User: The target is a RidA family protein from Pyruvatibacter mobilis.

Target sequence: MTEVSRHNPDTLPDSARMGYTQVTTAPAGDLICMSGQVAWRRDGSPVPDSLGEQAQIAIDNVRLGLEAVGAGPANVTAMRVYVVGLTAENSAEAAGPLAGFFGGPAPCVTMIGVSSLAMPELKIEIEVMGVK

Starting binder: GLVTVRLERLSDGRVRLSVDGEERRKLAAVLDPLRDRLYVVFLIEDLDLADVVRDALRRAGVEANPFAGGSLLVVILDSEWNSVVEVEAPAPR

A model of the two together, with the target as the first chain:
Amino acid sequence: MTEVSRHNPDTLPDSARMGYTQVTTAPAGDLICMSGQVAWRRDGSPVPDSLGEQAQIAIDNVRLGLEAVGAGPANVTAMRVYVVGLTAENSAEAAGPLAGFFGGPAPCVTMIGVSSLAMPELKIEIEVMGVK
Amino acid sequence: GLVTVRLERLSDGRVRLSVDGEERRKLAAVLDPLRDRLYVVFLIEDLDLADVVRDALRRAGVEANPFAGGSLLVVILDSEWNSVVEVEAPAPR
């Protein structure tokens, strides 16, 4: 079983208070690469208007992708979150689904505001990498 | 000193967090229907107070996690949670 290790060296800013990890490492194993996930459902349901609802759908898709290869949130080494028109205030809508996904300290996380995603109704895209 | 941390479900369904009776600003509430969870995000700009509130809620069995530099506190509840939690905690330094 591959175990992802979390490192927060004192030479970097204190990320422990921020809820995520500065550096992750893992032993050699199968690399997990996943296409960015958005608020599209397999059944074709319309994309909801809410950033928070889109975040929940996108992270559920990440979980489904991990499950398909026998992995879960603990296998994630890094996550990138792309939000259309990101502000400090609207980031709160994504915070719950993301925190709920890991259930504890997150791995490495990058959150970036972008001008648009592939389709105009999409507000968030979540990309992960991991090892199993 | 001591502070009193209170988390409650109001009759209209809203979740309120207060410290010594002062309501903390709720920035978001997001339902996860697949897992029957409600994520409620509060702003606590004083990071020492945020630590105190998080720890107090955790001692009362409520999952609470920091986000965005620690000033956002994510409280994770069952979606039908309908209760009140009140905990005394040491005041922040």

All structures and binding effects here are computed predictions, with no experimental measurements behind them.

Do the swaps D32F and R37K make this a better or a worse binder?

Expert: A worse binder, by prediction. Binder D32 hydrogen-bonds to target Q56, and binder R37 to the backbone of target G100. Both bonds disappear, and F32 lies against target E93 and P97 in a shifted pose that also breaks the salt bridge from binder R25 to target E89.

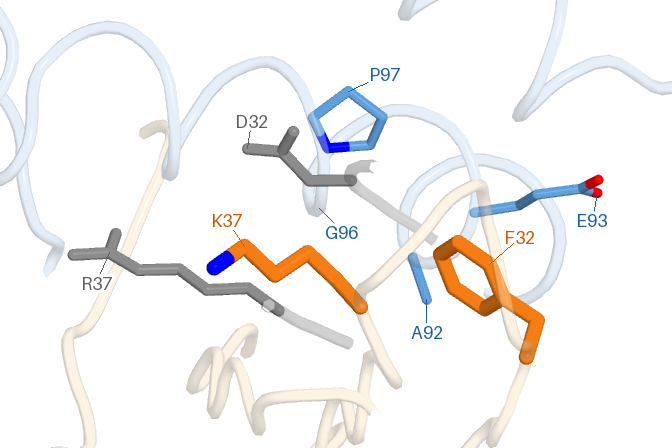
D32F and R37K near target A92, E93, G96 and P97, with the old binder overlaid on the new pose, old side chains gray, new ones orange and target residues blue. In every panel, a dashed line is a polar contact in that particular model; the discussion ignores those that don't recur across predictions.

User: True or false: with R25K and F67W, the binder no longer binds as well as the starting design.

Expert: False; it is predicted to bind about as well. K25 gives up the salt bridge to target E89. W67 keeps target A95 and L98 while trading M111 for A99 and A106. The effects may be small or may cancel, and neither swap is kept.

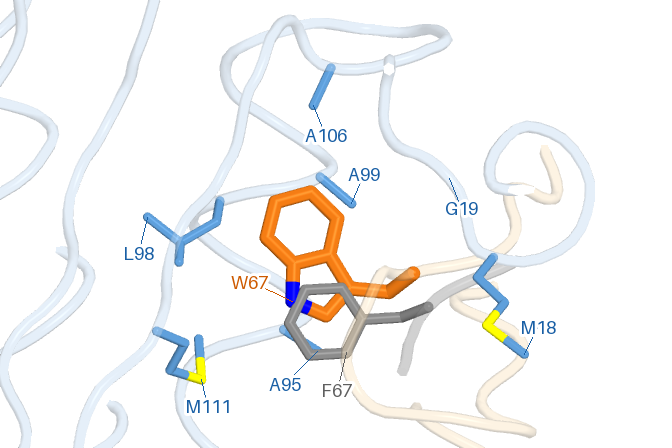
F67W among target A95, L98, A99, A106 and M111.

User: Do A28V and L47Y leave binding intact?

Expert: No, they severely impair predicted binding, leaving no reliable pose. Binder A28 sits against target A92 and E93, where a branched valine may not fit. Binder L47 only grazes target R17, though its swap could also contribute.

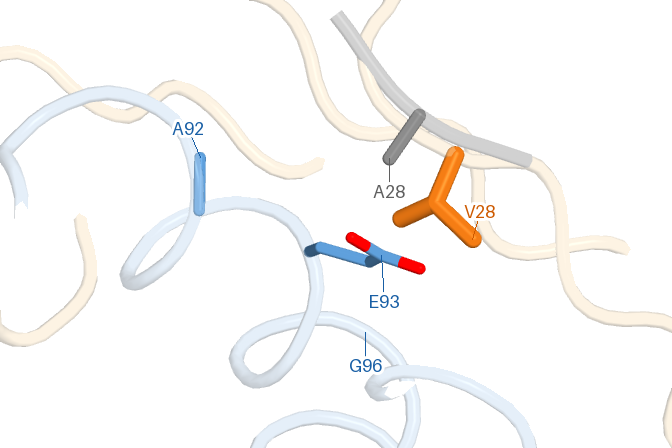
A28V beside target A92, E93 and G96.

User: Give a verdict on D32Y with L34K: tighter, looser, or the same?

Expert: Far looser, as modelled. Tyrosine replaces the aspartate that bonds to target Q56, while binder L34 has little contact with target D60 to lose. A ring at 32 may be unwelcome, but the complex is too uncertain to show why.

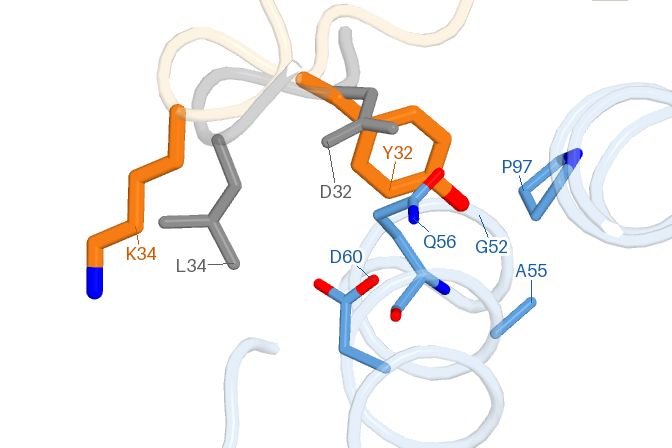
D32Y and L34K overlaid on the earlier pose, near target Q56, D60 and P97.

User: Is the design with R25K and A28H going to bind worse?

Expert: Yes, far worse in the prediction, with no dependable placement. Since R25K is tolerated alongside F67W, suspicion falls on H28, which probably needs more room than target A92 and E93 allow.

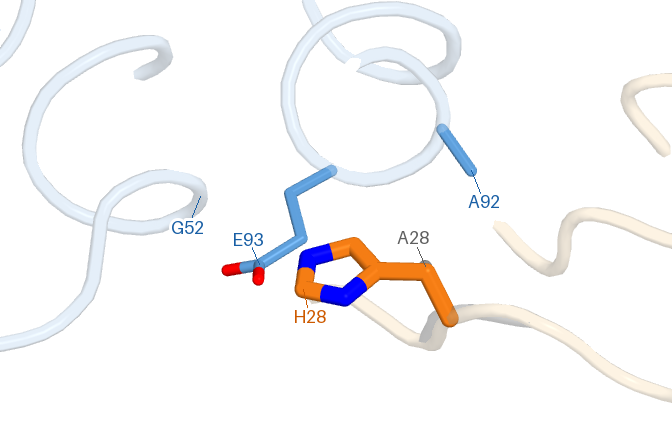
A28H overlaid on the earlier pose, beside target G52, A92 and E93.

User: Do V30Y and V41T make a better or a worse binder?

Expert: A worse one, by computation. Binder V30 nestles among target G52, E93 and P97, whereas Y30 reaches target G100 and hydrogen-bonds to R63. T41 exchanges target A92 for a bond to the G96 backbone. These bonds apparently cannot repay the loss of binder A28's packing and the salt bridge from binder R35 to target D60.

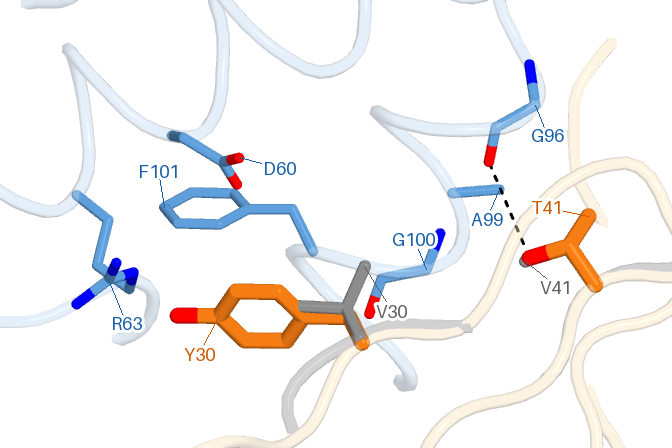
V30Y and V41T in the new pose, with target D60, R63, G96 and G100.

User: True or false: L47F with G70M weakens binding.

Expert: True, predicted binding falls sharply, and no trustworthy pose emerges. Binder L47 only brushes target R17, as binder G70 does R17 and M18, so lost contacts explain little. The binder's loop may need glycine's flexibility.

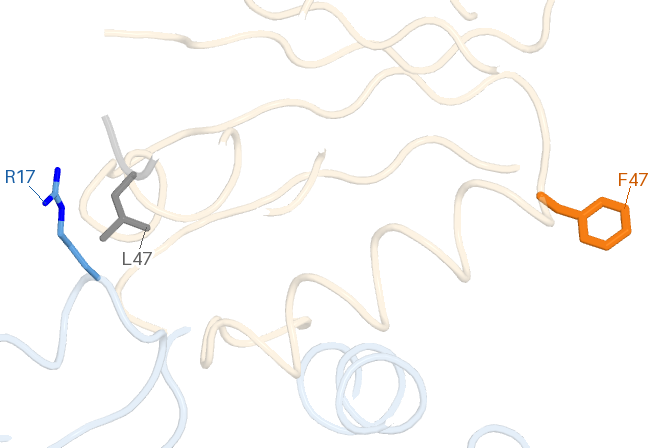
L47F overlaid on the earlier pose, beside target R17.

User: Does binding survive Y39I and I76Q intact?

Expert: No, it is predicted to weaken. Binder Y39 covers target G96, P97 and G100, where the helix's glycines leave room for a flat ring. In a shifted pose, I39 and Q76 both meet target G103, with Q76 bonding to its backbone, and binder A28 leaves target A92 and E93. The start remains the best design so far.

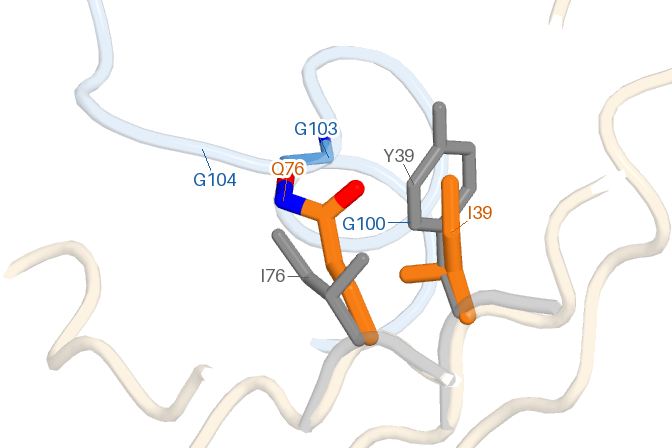
Y39I and I76Q in the new pose, with target G100, G103 and G104.

User: Tighter, looser, or the same with A50K and A68F?

Expert: Tighter, by prediction. Binder A68 hardly reaches target M18, but F68 forms a backbone-to-backbone hydrogen bond with it and settles among target G19, Y20, M79, L98, A106 and V109. K50 bonds to the backbone of target R17, where A50 has no lasting contact. Filling that largely hydrophobic pocket plausibly helps, though neither swap is tested alone. Both carry forward into the best design so far.

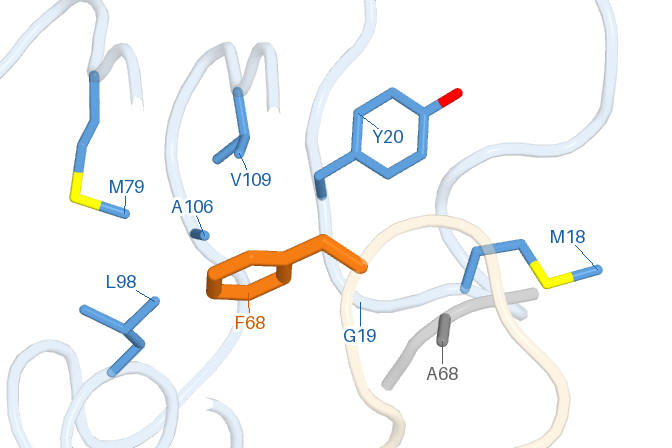
A68F among target M18, G19, Y20, M79, L98, A106 and V109.

User: Is that design going to bind worse with D51E and V62F?

Expert: No, about equally, as modelled. E51 preserves the salt bridge to target R17, and both it and binder L47 gain packing there. Binder position 62 makes no stable target contact either way. Either acid seems to serve at 51, and neither swap is kept.

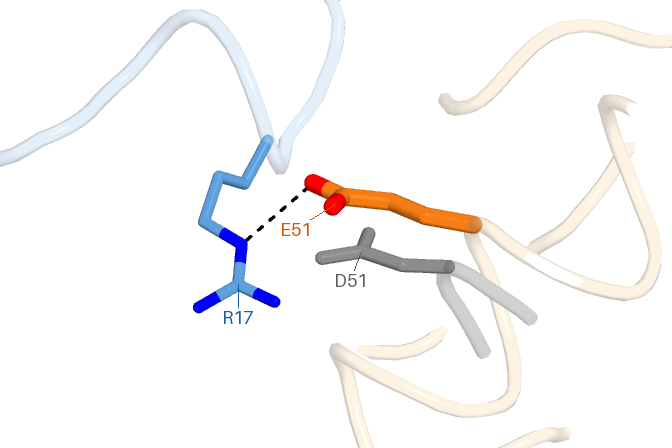
D51E beside target R17.

User: Is it a better or a worse binder with P66K and G69R?

Expert: A much worse one, computationally, without a credible pose. Binder P66 rests against target R17, M18 and G19, and binder G69 skims M18 and Y20. Proline and glycine may shape the loop carrying F68, and added positive charge may sit badly near target R17.

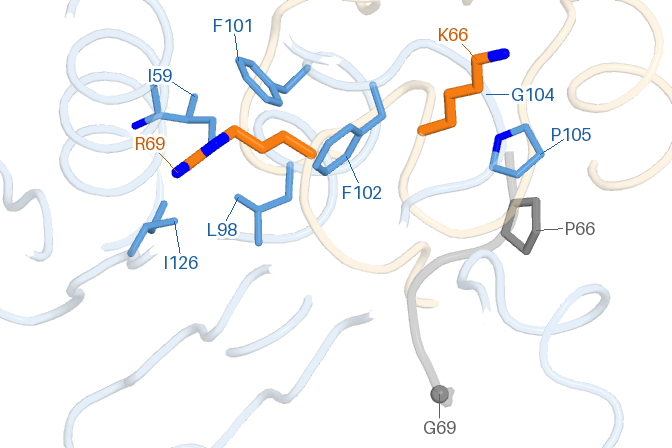
P66K and G69R overlaid on the earlier pose, with target L98, F101, F102 and P105.

User: True or false: with V30I and D32T, it binds less well than the best design so far.

Expert: True, according to the prediction. I30 keeps target G52 and E93 but loses P97, while T32 still touches target Q56. Binder A28 loses target E93, and binder V41 loses target A95. Removing a negative charge near target D60 seems not to make up for the disturbed packing.

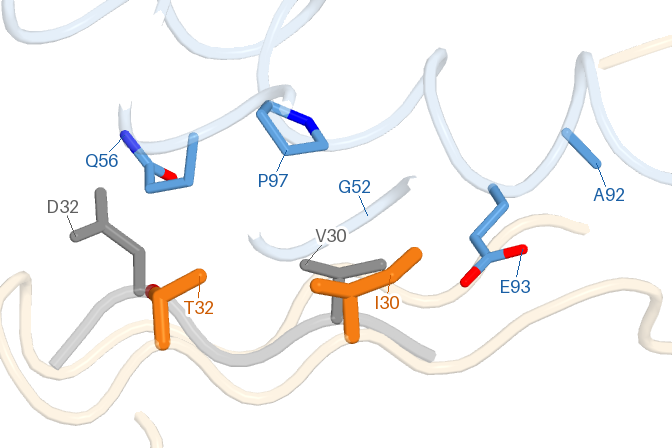
V30I and D32T near target G52, Q56, E93 and P97.

User: Do V30M and L47N leave binding intact?

Expert: No, expected binding suffers greatly, and the binder cannot be placed reliably. In the best design so far, L47 leans on target M18 and has a backbone hydrogen bond with target R17. Polar asparagine may suit M18 poorly, and a long methionine may crowd target G52 and P97.

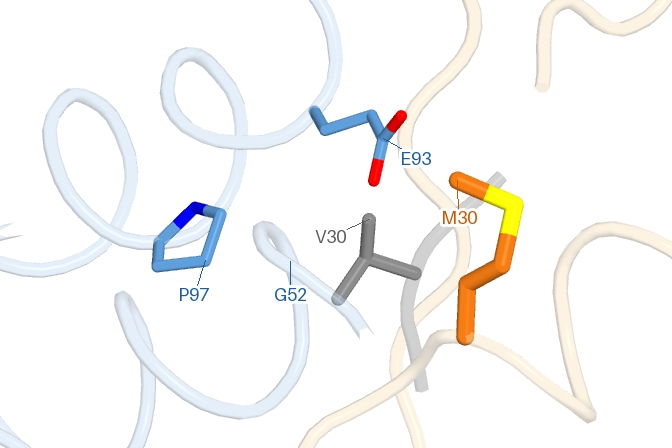
V30M overlaid on the earlier pose, beside target G52, E93 and P97.

User: What is the verdict on G69L with V74Q: tighter, looser, or the same?

Expert: Far looser in the prediction, with no convincing pose. Binder V74 faces target A95, G96 and A99, a patch offering little to glutamine's amide. Leucine at 69 could also strain the binder's loop, so the cause stays open.

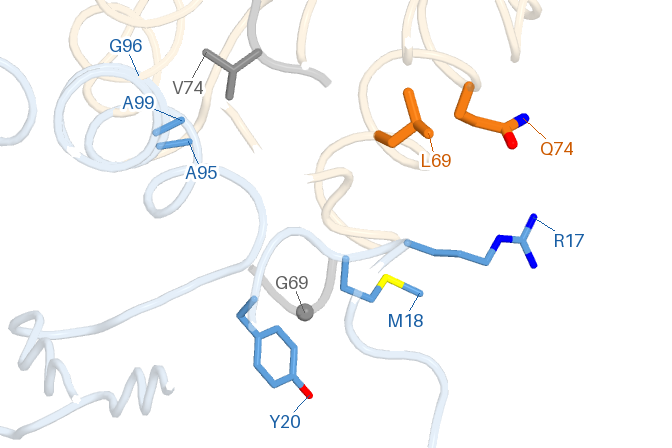
V74Q and G69L overlaid on the earlier pose, with target M18, Y20, A95 and A99.

User: Is the design with L34R and P66S going to bind worse?

Expert: Yes, worse, as computed. S66 bonds to the backbone of target R17 and still meets M18, but lacks proline's packing against R17 and G19. Binder F67 loses target M111, and R34 brings its positive charge near target R41. Either swap could be responsible.

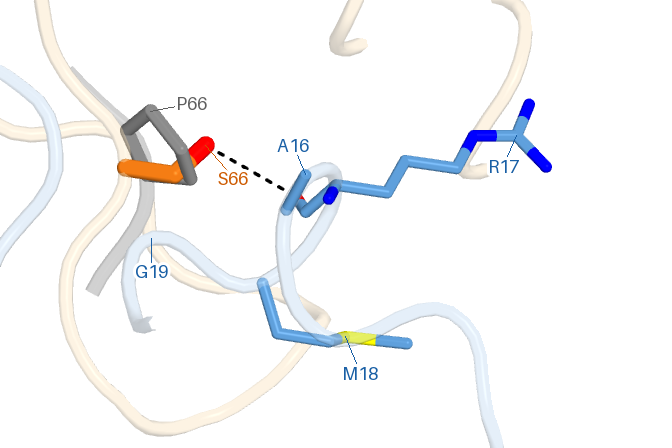
P66S beside target A16, R17, M18 and G19.

User: Do V30T and E80D turn it into a better or a worse binder?

Expert: A better binder, by prediction. T30, similar in shape to valine, keeps target P97 but loses G52 and E93, and binder position 80 has no persistent target contact before or after. The contacts do not explain the gain. Both swaps enter the best design so far.

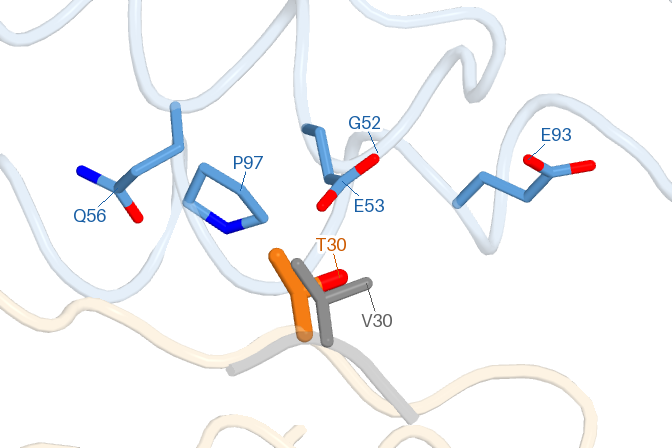
V30T near target G52, Q56, E93 and P97.

User: True or false: with T30V and N65H, it no longer binds as well.

Expert: False; it is now predicted to bind better. Restored V30 regains target G52 alongside P97. Binder N65 only skirts target A99, G103 and G104, whereas H65 presses against A99 and G103. The ring may cover this helix end more fully, though the credit cannot be divided. Both swaps are kept.

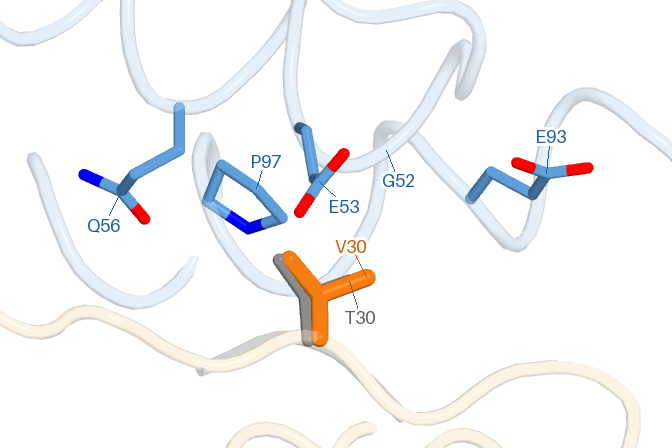
T30V near target G52, Q56, E93 and P97.

User: Do V30T and F68P leave binding intact?

Expert: No, they greatly impair modelled binding. P68 retains target G19 and Y20 but loses A106, V109 and the backbone bond to M18. The pose shifts, pulling binder R25 and A28 from their partners, and T30 merely grazes target G100. Since V30T appears in an earlier improvement, the likelier cause is proline, which has neither an aromatic ring nor a backbone NH.

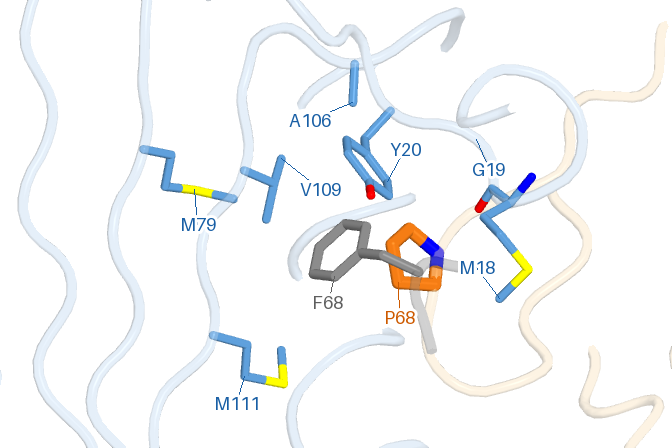
F68P among target M18, G19, Y20, A106 and V109.

User: Give a verdict on R35E with Y39V: tighter, looser, or the same?

Expert: Much looser, by prediction. E35 forfeits the salt bridge to target D60 and scarcely reaches target R63, despite its now complementary charge. V39 holds target G96 but uncovers P97 and G100. Both losses plausibly matter, and neither swap is kept.

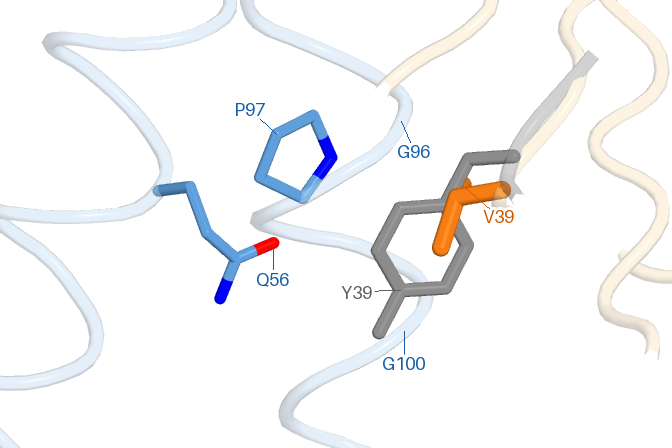
Y39V beside target Q56, G96, P97 and G100.

User: Which design is best overall?

Expert: The one carrying A50K, N65H, A68F and E80D, with valine back at 30. It is predicted to bind far better than the start, with a confidently modelled interface.

Final binder: GLVTVRLERLSDGRVRLSVDGEERRKLAAVLDPLRDRLYVVFLIEDLDLKDVVRDALRRAGVEAHPFFGGSLLVVILDSDWNSVVEVEAPAPR

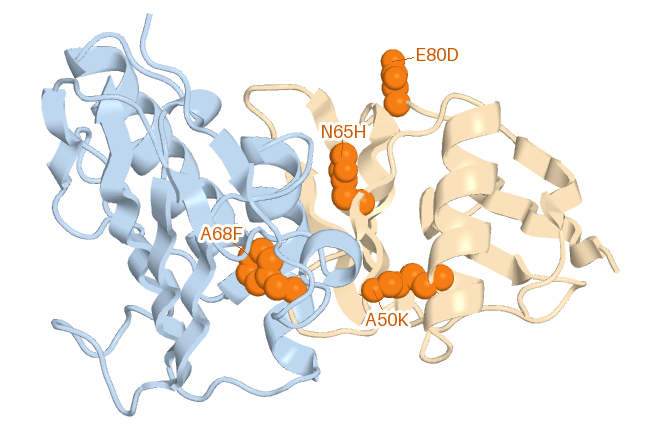
The whole final complex, with the target pale blue, the binder pale orange and side chains that differ from the start as orange spheres.

User: What does this target want from a binder?

Expert: The predictions favor close packing along the target helix from A92 to G100: alanine at binder position 28, compact valine or threonine at 30, a tyrosine ring at 39, and nonpolar L27, V41, L72 and V74. They also favor binder H65 at that helix's end, P66 against target R17 to G19, an aromatic at 67, and F68 in the pocket by target Y20, A106 and V109. Around this core, binder R25 and R35 pair with target E89 and D60, though the first pairing seems dispensable, and acids at binder 48 and 51 meet target R17.

They disfavor designs with larger residues at binder 28 or 30, rings at 32, no ring at 39 or 68, polar residues at 41 or 74, an acid at 35, or replacements for L47, P66, G69 or G70. Because the swaps come in pairs, each of these preferences is an inference.